# Designing an antibody Fv against excinuclease ABC subunit C

The target was excinuclease ABC subunit C from Rhodohalobacter, possibly a single domain of it.

Target sequence: MKYYLYILQSKVKETYYVGMSNDPDRRLHFHNTDNRKAHTSRYRPWKIAYSHPLESKKEAIAAESKVKSWKSKKMIRLLIEDVINIEDYL

Starting design: VH: QVQLVESGGGLVQPGRSLRLSCAASGFEFDDSAMHWVRQVPGKGLEWVSGISRSGSYTVYADFVKGRFTIARDNAKNSLFLQMNSLRAEDTALYYCAKAPGPPPGGGDYSAVWGQGTTVTVSS VL: AIQMTQSPSSLSASVGDRVTITCRTSQTVRRILNWYQQKPGKAPKLLIYDANSLQSGVPSRFSGSGYGTDFTLTISSLQPEDFATYFCQQKVRRYLAFGQGTKVEIK

Modelled complex:
Amino acid sequence: MKYYLYILQSKVKETYYVGMSNDPDRRLHFHNTDNRKAHTSRYRPWKIAYSHPLESKKEAIAAESKVKSWKSKKMIRLLIEDVINIEDYL
Amino acid sequence: QVQLVESGGGLVQPGRSLRLSCAASGFEFDDSAMHWVRQVPGKGLEWVSGISRSGSYTVYADFVKGRFTIARDNAKNSLFLQMNSLRAEDTALYYCAKAPGPPPGGGDYSAVWGQGTTVTVSS
Amino acid sequence: AIQMTQSPSSLSASVGDRVTITCRTSQTVRRILNWYQQKPGKAPKLLIYDANSLQSGVPSRFSGSGYGTDFTLTISSLQPEDFATYFCQQKVRRYLAFGQGTKVEIK
Repeated sequence: MKYYLYILQSKVKETYYVGMSNDPDRRLHFHNTDNRKAHTSRYRPWKIAYSHPLESKKEAIAAESKVKSWKSKKMIRLLIEDVINIEDYL
Repeated sequence: QVQLVESGGGLVQPGRSLRLSCAASGFEFDDSAMHWVRQVPGKGLEWVSGISRSGSYTVYADFVKGRFTIARDNAKNSLFLQMNSLRAEDTALYYCAKAPGPPPGGGDYSAVWGQGTTVTVSS
Repeated sequence: AIQMTQSPSSLSASVGDRVTITCRTSQTVRRILNWYQQKPGKAPKLLIYDANSLQSGVPSRFSGSGYGTDFTLTISSLQPEDFATYFCQQKVRRYLAFGQGTKVEIK
């Protein structure tokens, strides 16, 4: 089973959601349709801007944590634009 | 339907220039990095250049760096390759291509290739 | 830049044979390796993405495996329509690299 680091980008404002999943499409649907997380619903619709396969759930969790730790839209843009590779940071 | 259509190929003399174009349809063009790949008939595929989805980041194979410029116009769903100082060894079929992408909500996961446009550099 | 070496460069096999093509990369990129089939006069067609994921519409006799620097495309039972050249392809950042190709001839 493949696990992915994924990043959602809002279609209405430059803001990102970082997650991990074995099914990023299901998570995209959830974030576009589910209830009342004010931040998430405020910036709908979302699209998948980035996805990177990883070998295990543990590795995907580590990748998610690493990206969140940057607290940086610039670093996220560099991932999305394929300038940097997440595997170099794990 | 998902499609890439190349144009602008032709016969040119060495040292001259050509501009290749690629029209994209049927997928979210501005969500994909794009590439030019060339092939001499009966030979292997040779990557030429790539451009990020926004157009802000470009990369070139060593053999073409300094002579070719890749660009995109996301408003027009178009990819371009400006080829200057052409040499006989640049003779090939040039493909516009999208490599496989992030997990699909549709066609973005698939690879997309055009049929190619032929560039012939000869005296 | 990533160097990619395919082997063999060509092979002949009979219908029904198991065929194995290998691709070795100069850098480990784990599972980010794709396989393409190209028939004469046609654009390349994606068979396998991310080392071992079968593209939609591709027959199940095609499979991929590998991790790190060594990757394999397998055709479990070769069919007449599998005459083609096969390429491995790797994406690192915005850069693509292709193997030299393996020409498969049906005998």

Residues are numbered sequentially along each chain; those marked VH or VL belong to the antibody. All structures and outcomes here were computed, not measured.

In the starting model, CDR-H2 sat against the target's Ile80, Glu81 and Val83, while CDR-H3 prolines rested on its strands and VH Asp31 paired with its Lys47. CDR-L1 arginines reached the target's Glu55, Glu59 and Glu87, CDR-L2 hydrogen-bonded to its Lys2, and basic CDR-L3 residues met its Asp82 and Asp88. This design was the first lead.

## Design 1

Changing VL Ser53 to Tyr in CDR-L2 left the ranking about level. A hydrogen bond to the target's Lys2 became ring packing, and VL Asp50 gained a salt bridge to that lysine. The exchange seemed roughly even, and serine stayed.

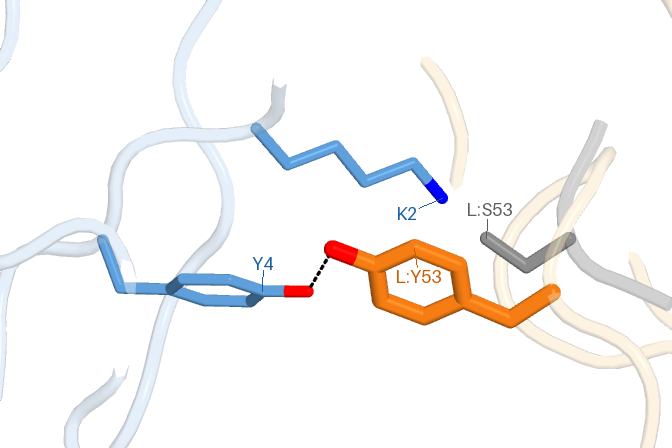
VL Ser53 to Tyr near target Lys2 and Tyr4, with the old side chain gray, the new one orange and the target blue. In every panel, a dashed line is a polar contact in that particular model; the text counts only contacts that most of the models share.

## Design 2

With VH Ser52 to Arg, VH Arg53 to Asp and VL Arg94 to Asn, the design ranked far lower. The original residues had held the target's Glu81, Ala49, Ile80 and Asp82. The variant could not be placed reliably, so no single change could be blamed.

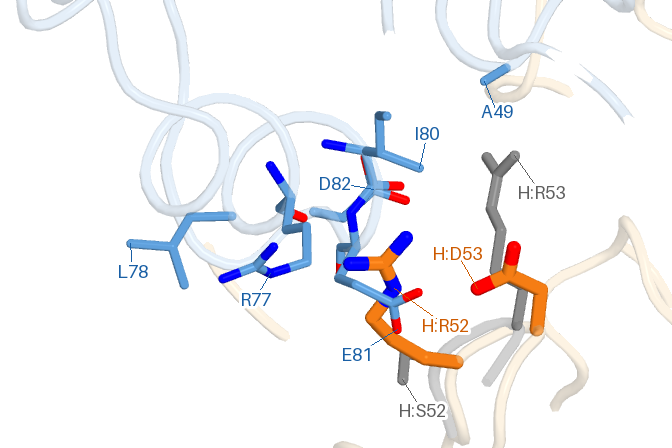
VH Ser52 to Arg and Arg53 to Asp, overlaid on the earlier pose, near target Ala49, Ile80 and Glu81.

## Design 3

VH Tyr57 to Trp, VL Asn52 to Ser and VL Arg94 to Glu together ranked much lower. The old side chains had met the target's Glu81 and Val83, Lys2, and Asp82, respectively. Glutamate beside Asp82 might have been repelled, but without a dependable pose that remained a guess.

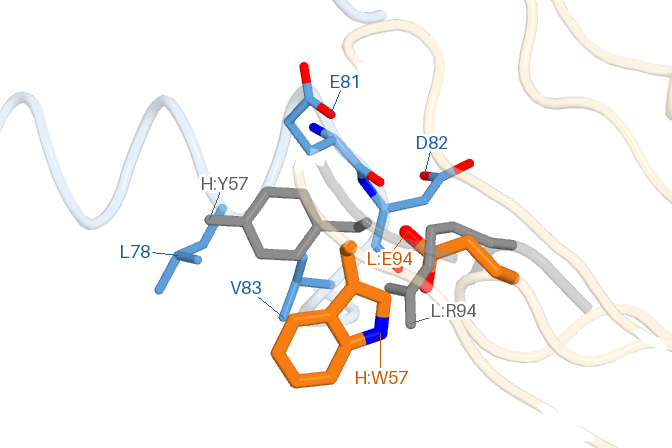
VH Tyr57 to Trp and VL Arg94 to Glu near target Glu81, Asp82 and Val83.

## Design 4

VL Arg31 to Met, in CDR-L1, ranked higher and became the current lead. Arginine had formed a salt bridge with the target's Glu55. Methionine instead lay against the target's Lys2 and Pro53, and VL Asp50 also settled onto Pro53. A flexible, nonpolar side chain plausibly suits the proline ring and the lysine's hydrocarbon stem.

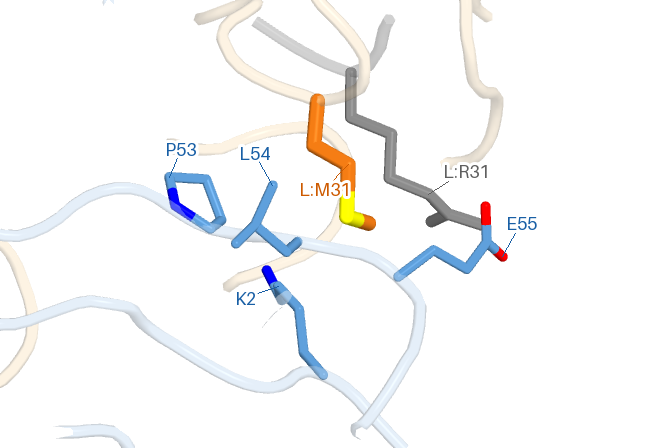
VL Arg31 to Met among target Lys2, Pro53, Leu54 and Glu55.

## Design 5

The design with VL Asn52 to Lys ranked lower than the current lead. The hydrogen bond to the target's Lys2 gave way to simple packing, and VH Pro102 lost touch with the target's Tyr50. Losing the bond probably hurt, perhaps compounded by bringing positive charges together.

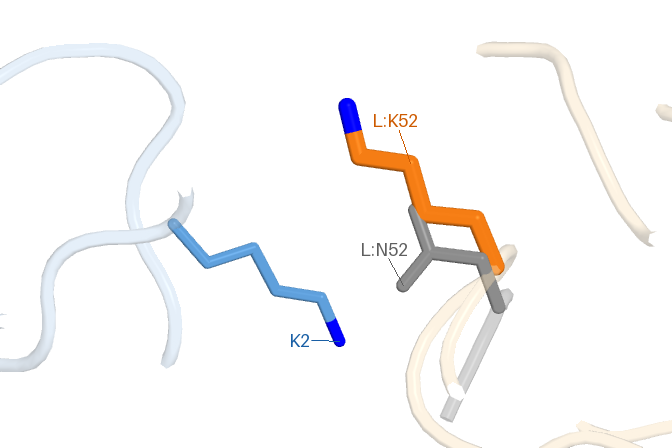
VL Asn52 to Lys beside target Lys2.

## Design 6

Changing VL Arg30 to Gln lowered the ranking. Glutamine still leaned on the target's Glu87, but the arginine's salt bridges to Glu59 and Glu87 were gone. This acidic patch appeared to need a positive partner.

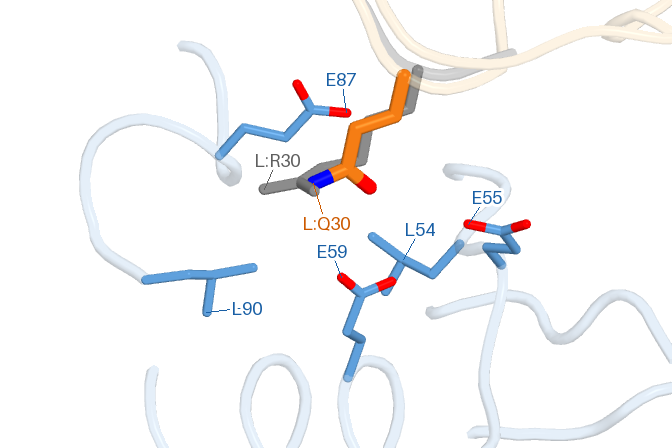
VL Arg30 to Gln near target Glu55, Glu59 and Glu87.

## Design 7

VL Thr28 to Lys, VL Arg30 to Phe and VL Ser53 to Phe ranked far lower as a set. The lysine found a salt bridge with the target's Glu55. However, VL Phe30 only packed against the target's Glu87, and VL Phe53 traded a hydrogen bond for packing on its Lys2 and Tyr4. Contacts with the target's Tyr50 and Pro53 also slipped. Given design 6, losing the arginine probably contributed.

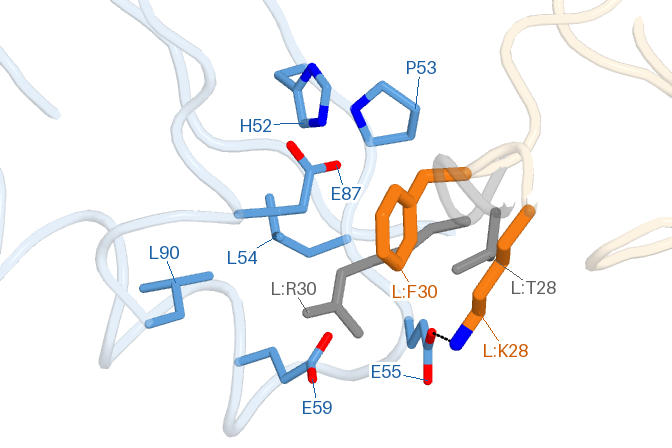
VL Thr28 to Lys and Arg30 to Phe near target Glu55, Glu59 and Glu87.

## Design 8

In CDR-L3, VL Lys91 to Thr ranked lower. Lysine had paired with the target's Asp82, whereas the short, neutral threonine made no lasting contact. A new salt bridge from VL Arg30 to the target's Glu55 apparently did not compensate.

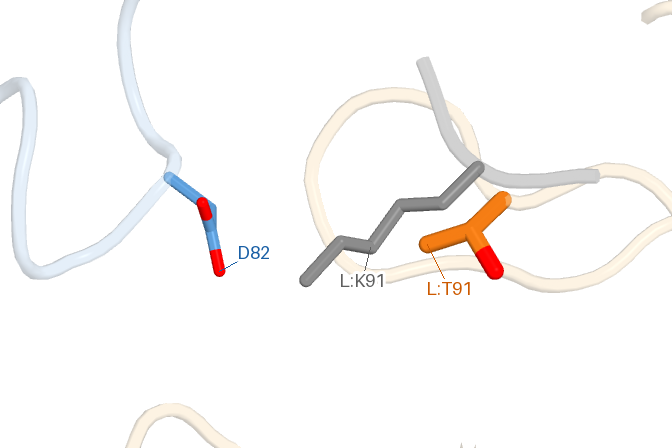
VL Lys91 to Thr near target Asp82.

## Design 9

VL Asn52 to Phe ranked below the current lead. The ring packed against the target's Lys2 but could not keep the hydrogen bond. Since charged and neutral replacements had both lost ground, that bond was the likeliest common explanation.

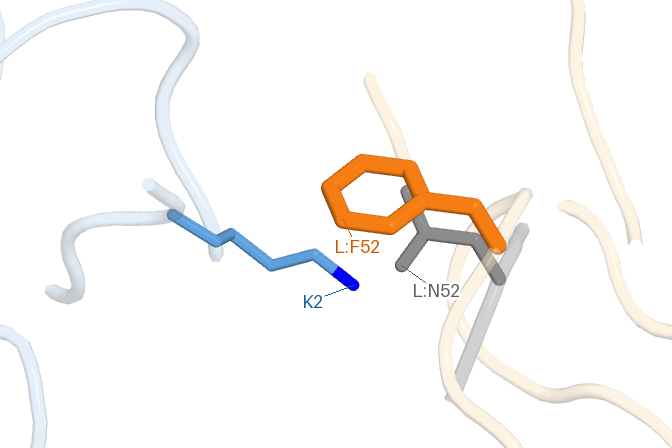
VL Asn52 to Phe beside target Lys2.

## Design 10

With VL Val92 to Tyr, the design ranked higher and took over as the current lead. Valine had made no stable contact. Tyrosine reached the target's Asn85 and hydrogen-bonded to its Asp88, while neighboring VL Arg93 packed against Val83 and Ile84. The longer side chain and its polar tip seemed to outweigh the loss, in this model, of VL Arg30's salt bridge to the target's Glu87.

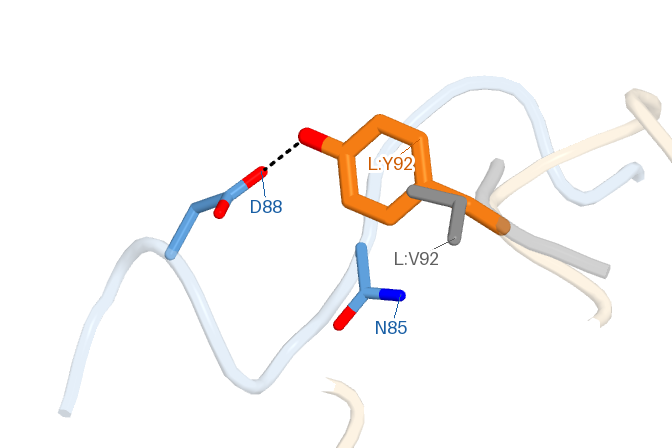
VL Val92 to Tyr near target Asn85 and Asp88.

## Design 11

Combining VH Tyr57 to Arg, VH Pro102 to Ile and VL Asp50 to Ser gave a far lower ranking. The originals had touched separate target patches: Glu81 and Val83, the strand from Ala49 to Ser51, and Lys2 and Pro53. No trustworthy pose emerged to show which change mattered.

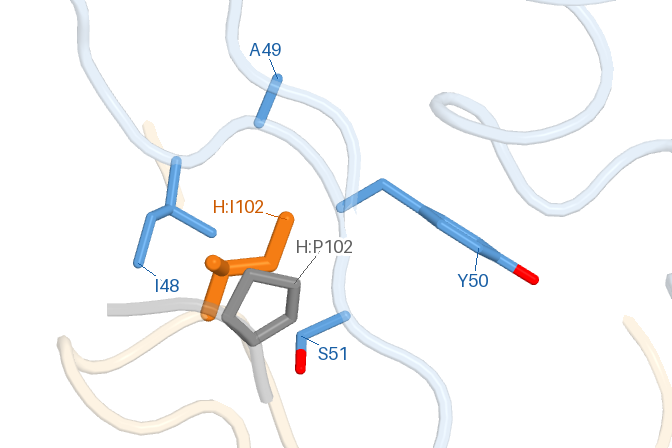
VH Pro102 to Ile by target Ile48, Ala49, Tyr50 and Ser51.

## Design 12

VH Ala33 to Ile, VH Arg53 to Gln and VH Gly106 to Ser together ranked higher, and all were carried into the current lead. Isoleucine packed against the target's Asp82, which alanine had only grazed. Glutamine hydrogen-bonded to the target's Ile80 backbone, replacing arginine's packing there and its bond to the Ala49 backbone. Serine just brushed the target's Asp25.

Elsewhere, VH Tyr57 reached the target's Leu78, VH Pro102 its Ile48, and VL Arg94 its Glu81 backbone. This suggested a snugger fit, though the credit could not be divided among the changes.

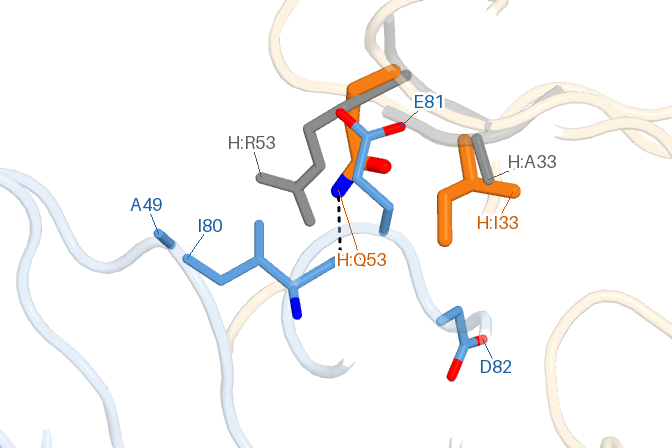
VH Ala33 to Ile and Arg53 to Gln near target Ala49, Ile80, Glu81 and Asp82.

## Design 13

VH Ala99 to Glu, in CDR-H3, ranked about the same and was not kept. Alanine had made no regular contact, and glutamate put a negative charge near the target's Asp82. The contacts did not explain why this was tolerated.

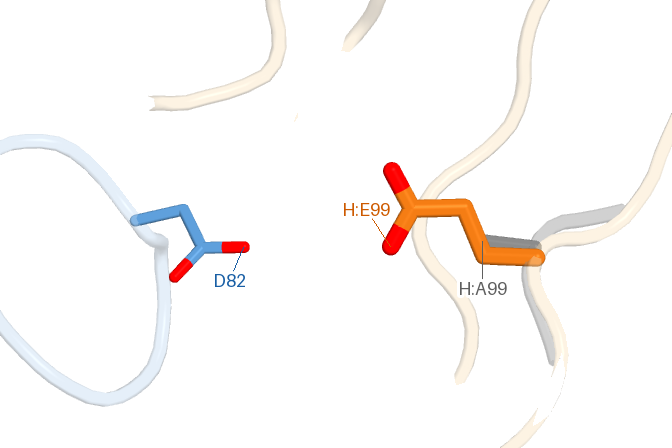
VH Ala99 to Glu near target Asp82.

## Design 14

The ranking fell with VH Tyr57 to Glu. The ring had spanned the target's Leu78, Glu81 and Val83, but glutamate touched only Val83. Although VH Ser56 gained a hydrogen bond to Glu81, a smaller, acidic side chain seemed poorly matched to this partly greasy, partly acidic surface.

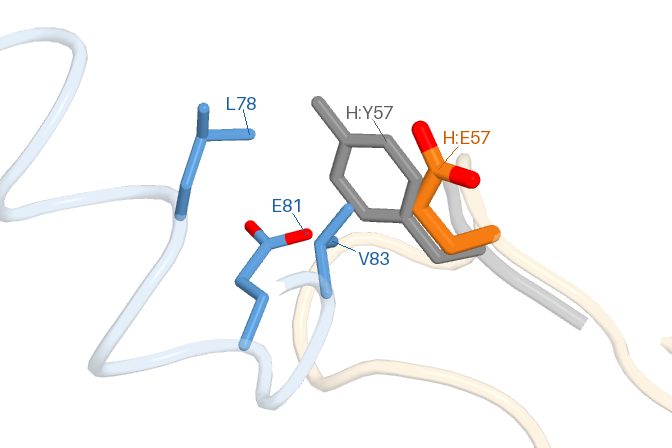
VH Tyr57 to Glu near target Leu78, Glu81 and Val83.

## Design 15

A design carrying VH Gln53 to Arg, VL Arg30 to His and VL Asn52 to Tyr ranked far lower. The restored arginine bonded to the target's backbone at Ala49, Ile80 and Glu81. Histidine, however, lost the salt bridges to the target's Glu59 and Glu87, and tyrosine only packed against its Lys2. The CDR-H3 prolines also shifted their contacts. The VL losses echoed designs 5, 6 and 9, so they plausibly shared the blame.

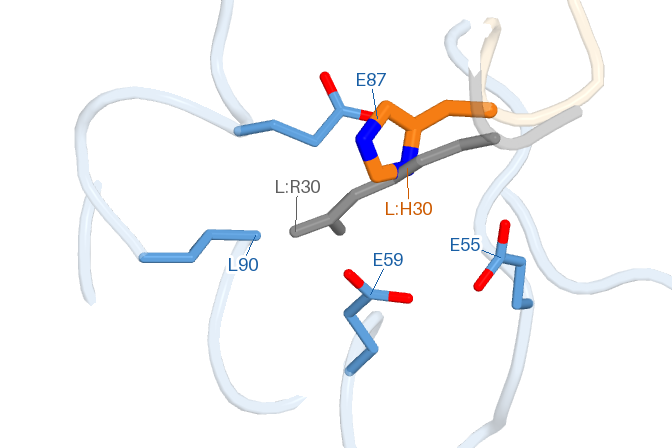
VL Arg30 to His near target Glu55, Glu59 and Glu87.

## Design 16

VH Asp31 to Ser, VL Arg30 to Tyr and VL Ser53 to Asp ranked far below the current lead. They removed the charged partners of the target's Lys47, Glu59 and Glu87, along with a serine that bonded to its Lys2. The pose was too uncertain to reveal any new contacts.

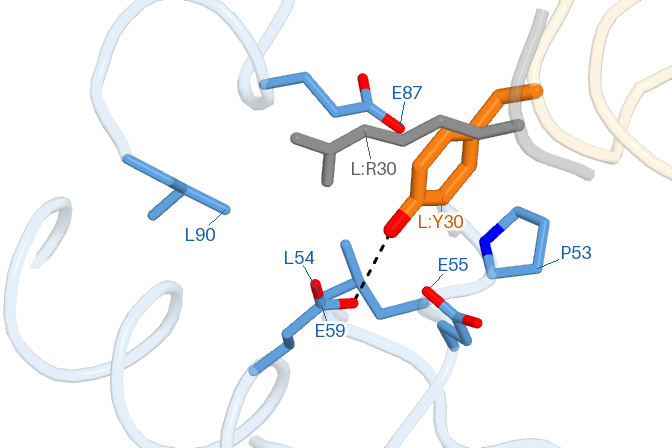
VL Arg30 to Tyr near target Glu55, Glu59 and Glu87.

## The final design

Design 12 was the best overall, ranking far higher than the start with a confidently predicted interface. It carried VL Arg31 to Met, VL Val92 to Tyr, VH Ala33 to Ile, VH Arg53 to Gln and VH Gly106 to Ser.

Final design: VH: QVQLVESGGGLVQPGRSLRLSCAASGFEFDDSIMHWVRQVPGKGLEWVSGISQSGSYTVYADFVKGRFTIARDNAKNSLFLQMNSLRAEDTALYYCAKAPGPPPGSGDYSAVWGQGTTVTVSS VL: AIQMTQSPSSLSASVGDRVTITCRTSQTVRMILNWYQQKPGKAPKLLIYDANSLQSGVPSRFSGSGYGTDFTLTISSLQPEDFATYFCQQKYRRYLAFGQGTKVEIK

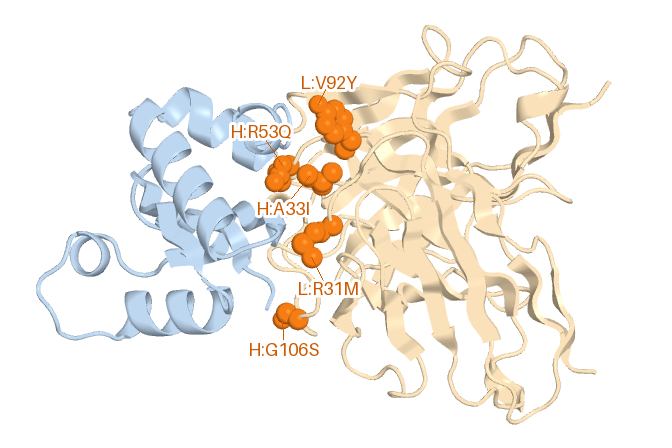
The final complex, with the target pale blue, the binder pale orange and side chains that differ from the start as orange spheres.

## What this target wants

The predictions favor positive charge at specific acidic sites: arginine at VL 30 for the target's Glu59 and Glu87, and lysine at VL 91 for its Asp82. At VL 31, they prefer nonpolar methionine against the target's Lys2 and Pro53 over a salt bridge to Glu55.

They also favor tyrosine at VH 57, covering the target's Leu78, Glu81 and Val83, and at VL 92, reaching its Asn85 and Asp88. VL 52 appears to need a hydrogen-bond partner for the target's Lys2, such as asparagine, while VL 53 tolerates serine or tyrosine.

VH Ile33, Gln53 and Ser106 are supported only as a group. VH Asp31, Ser52, Ser54, Pro102 and Pro103, and VL Asp50, Arg93 and Arg94, also carry the modelled interface, but none was changed alone.

The predictions argue against neutralizing VL 30 or VL 91, putting an acid at VH 57, trading the VL 52 hydrogen bond for bulk, or replacing several established contact residues at once.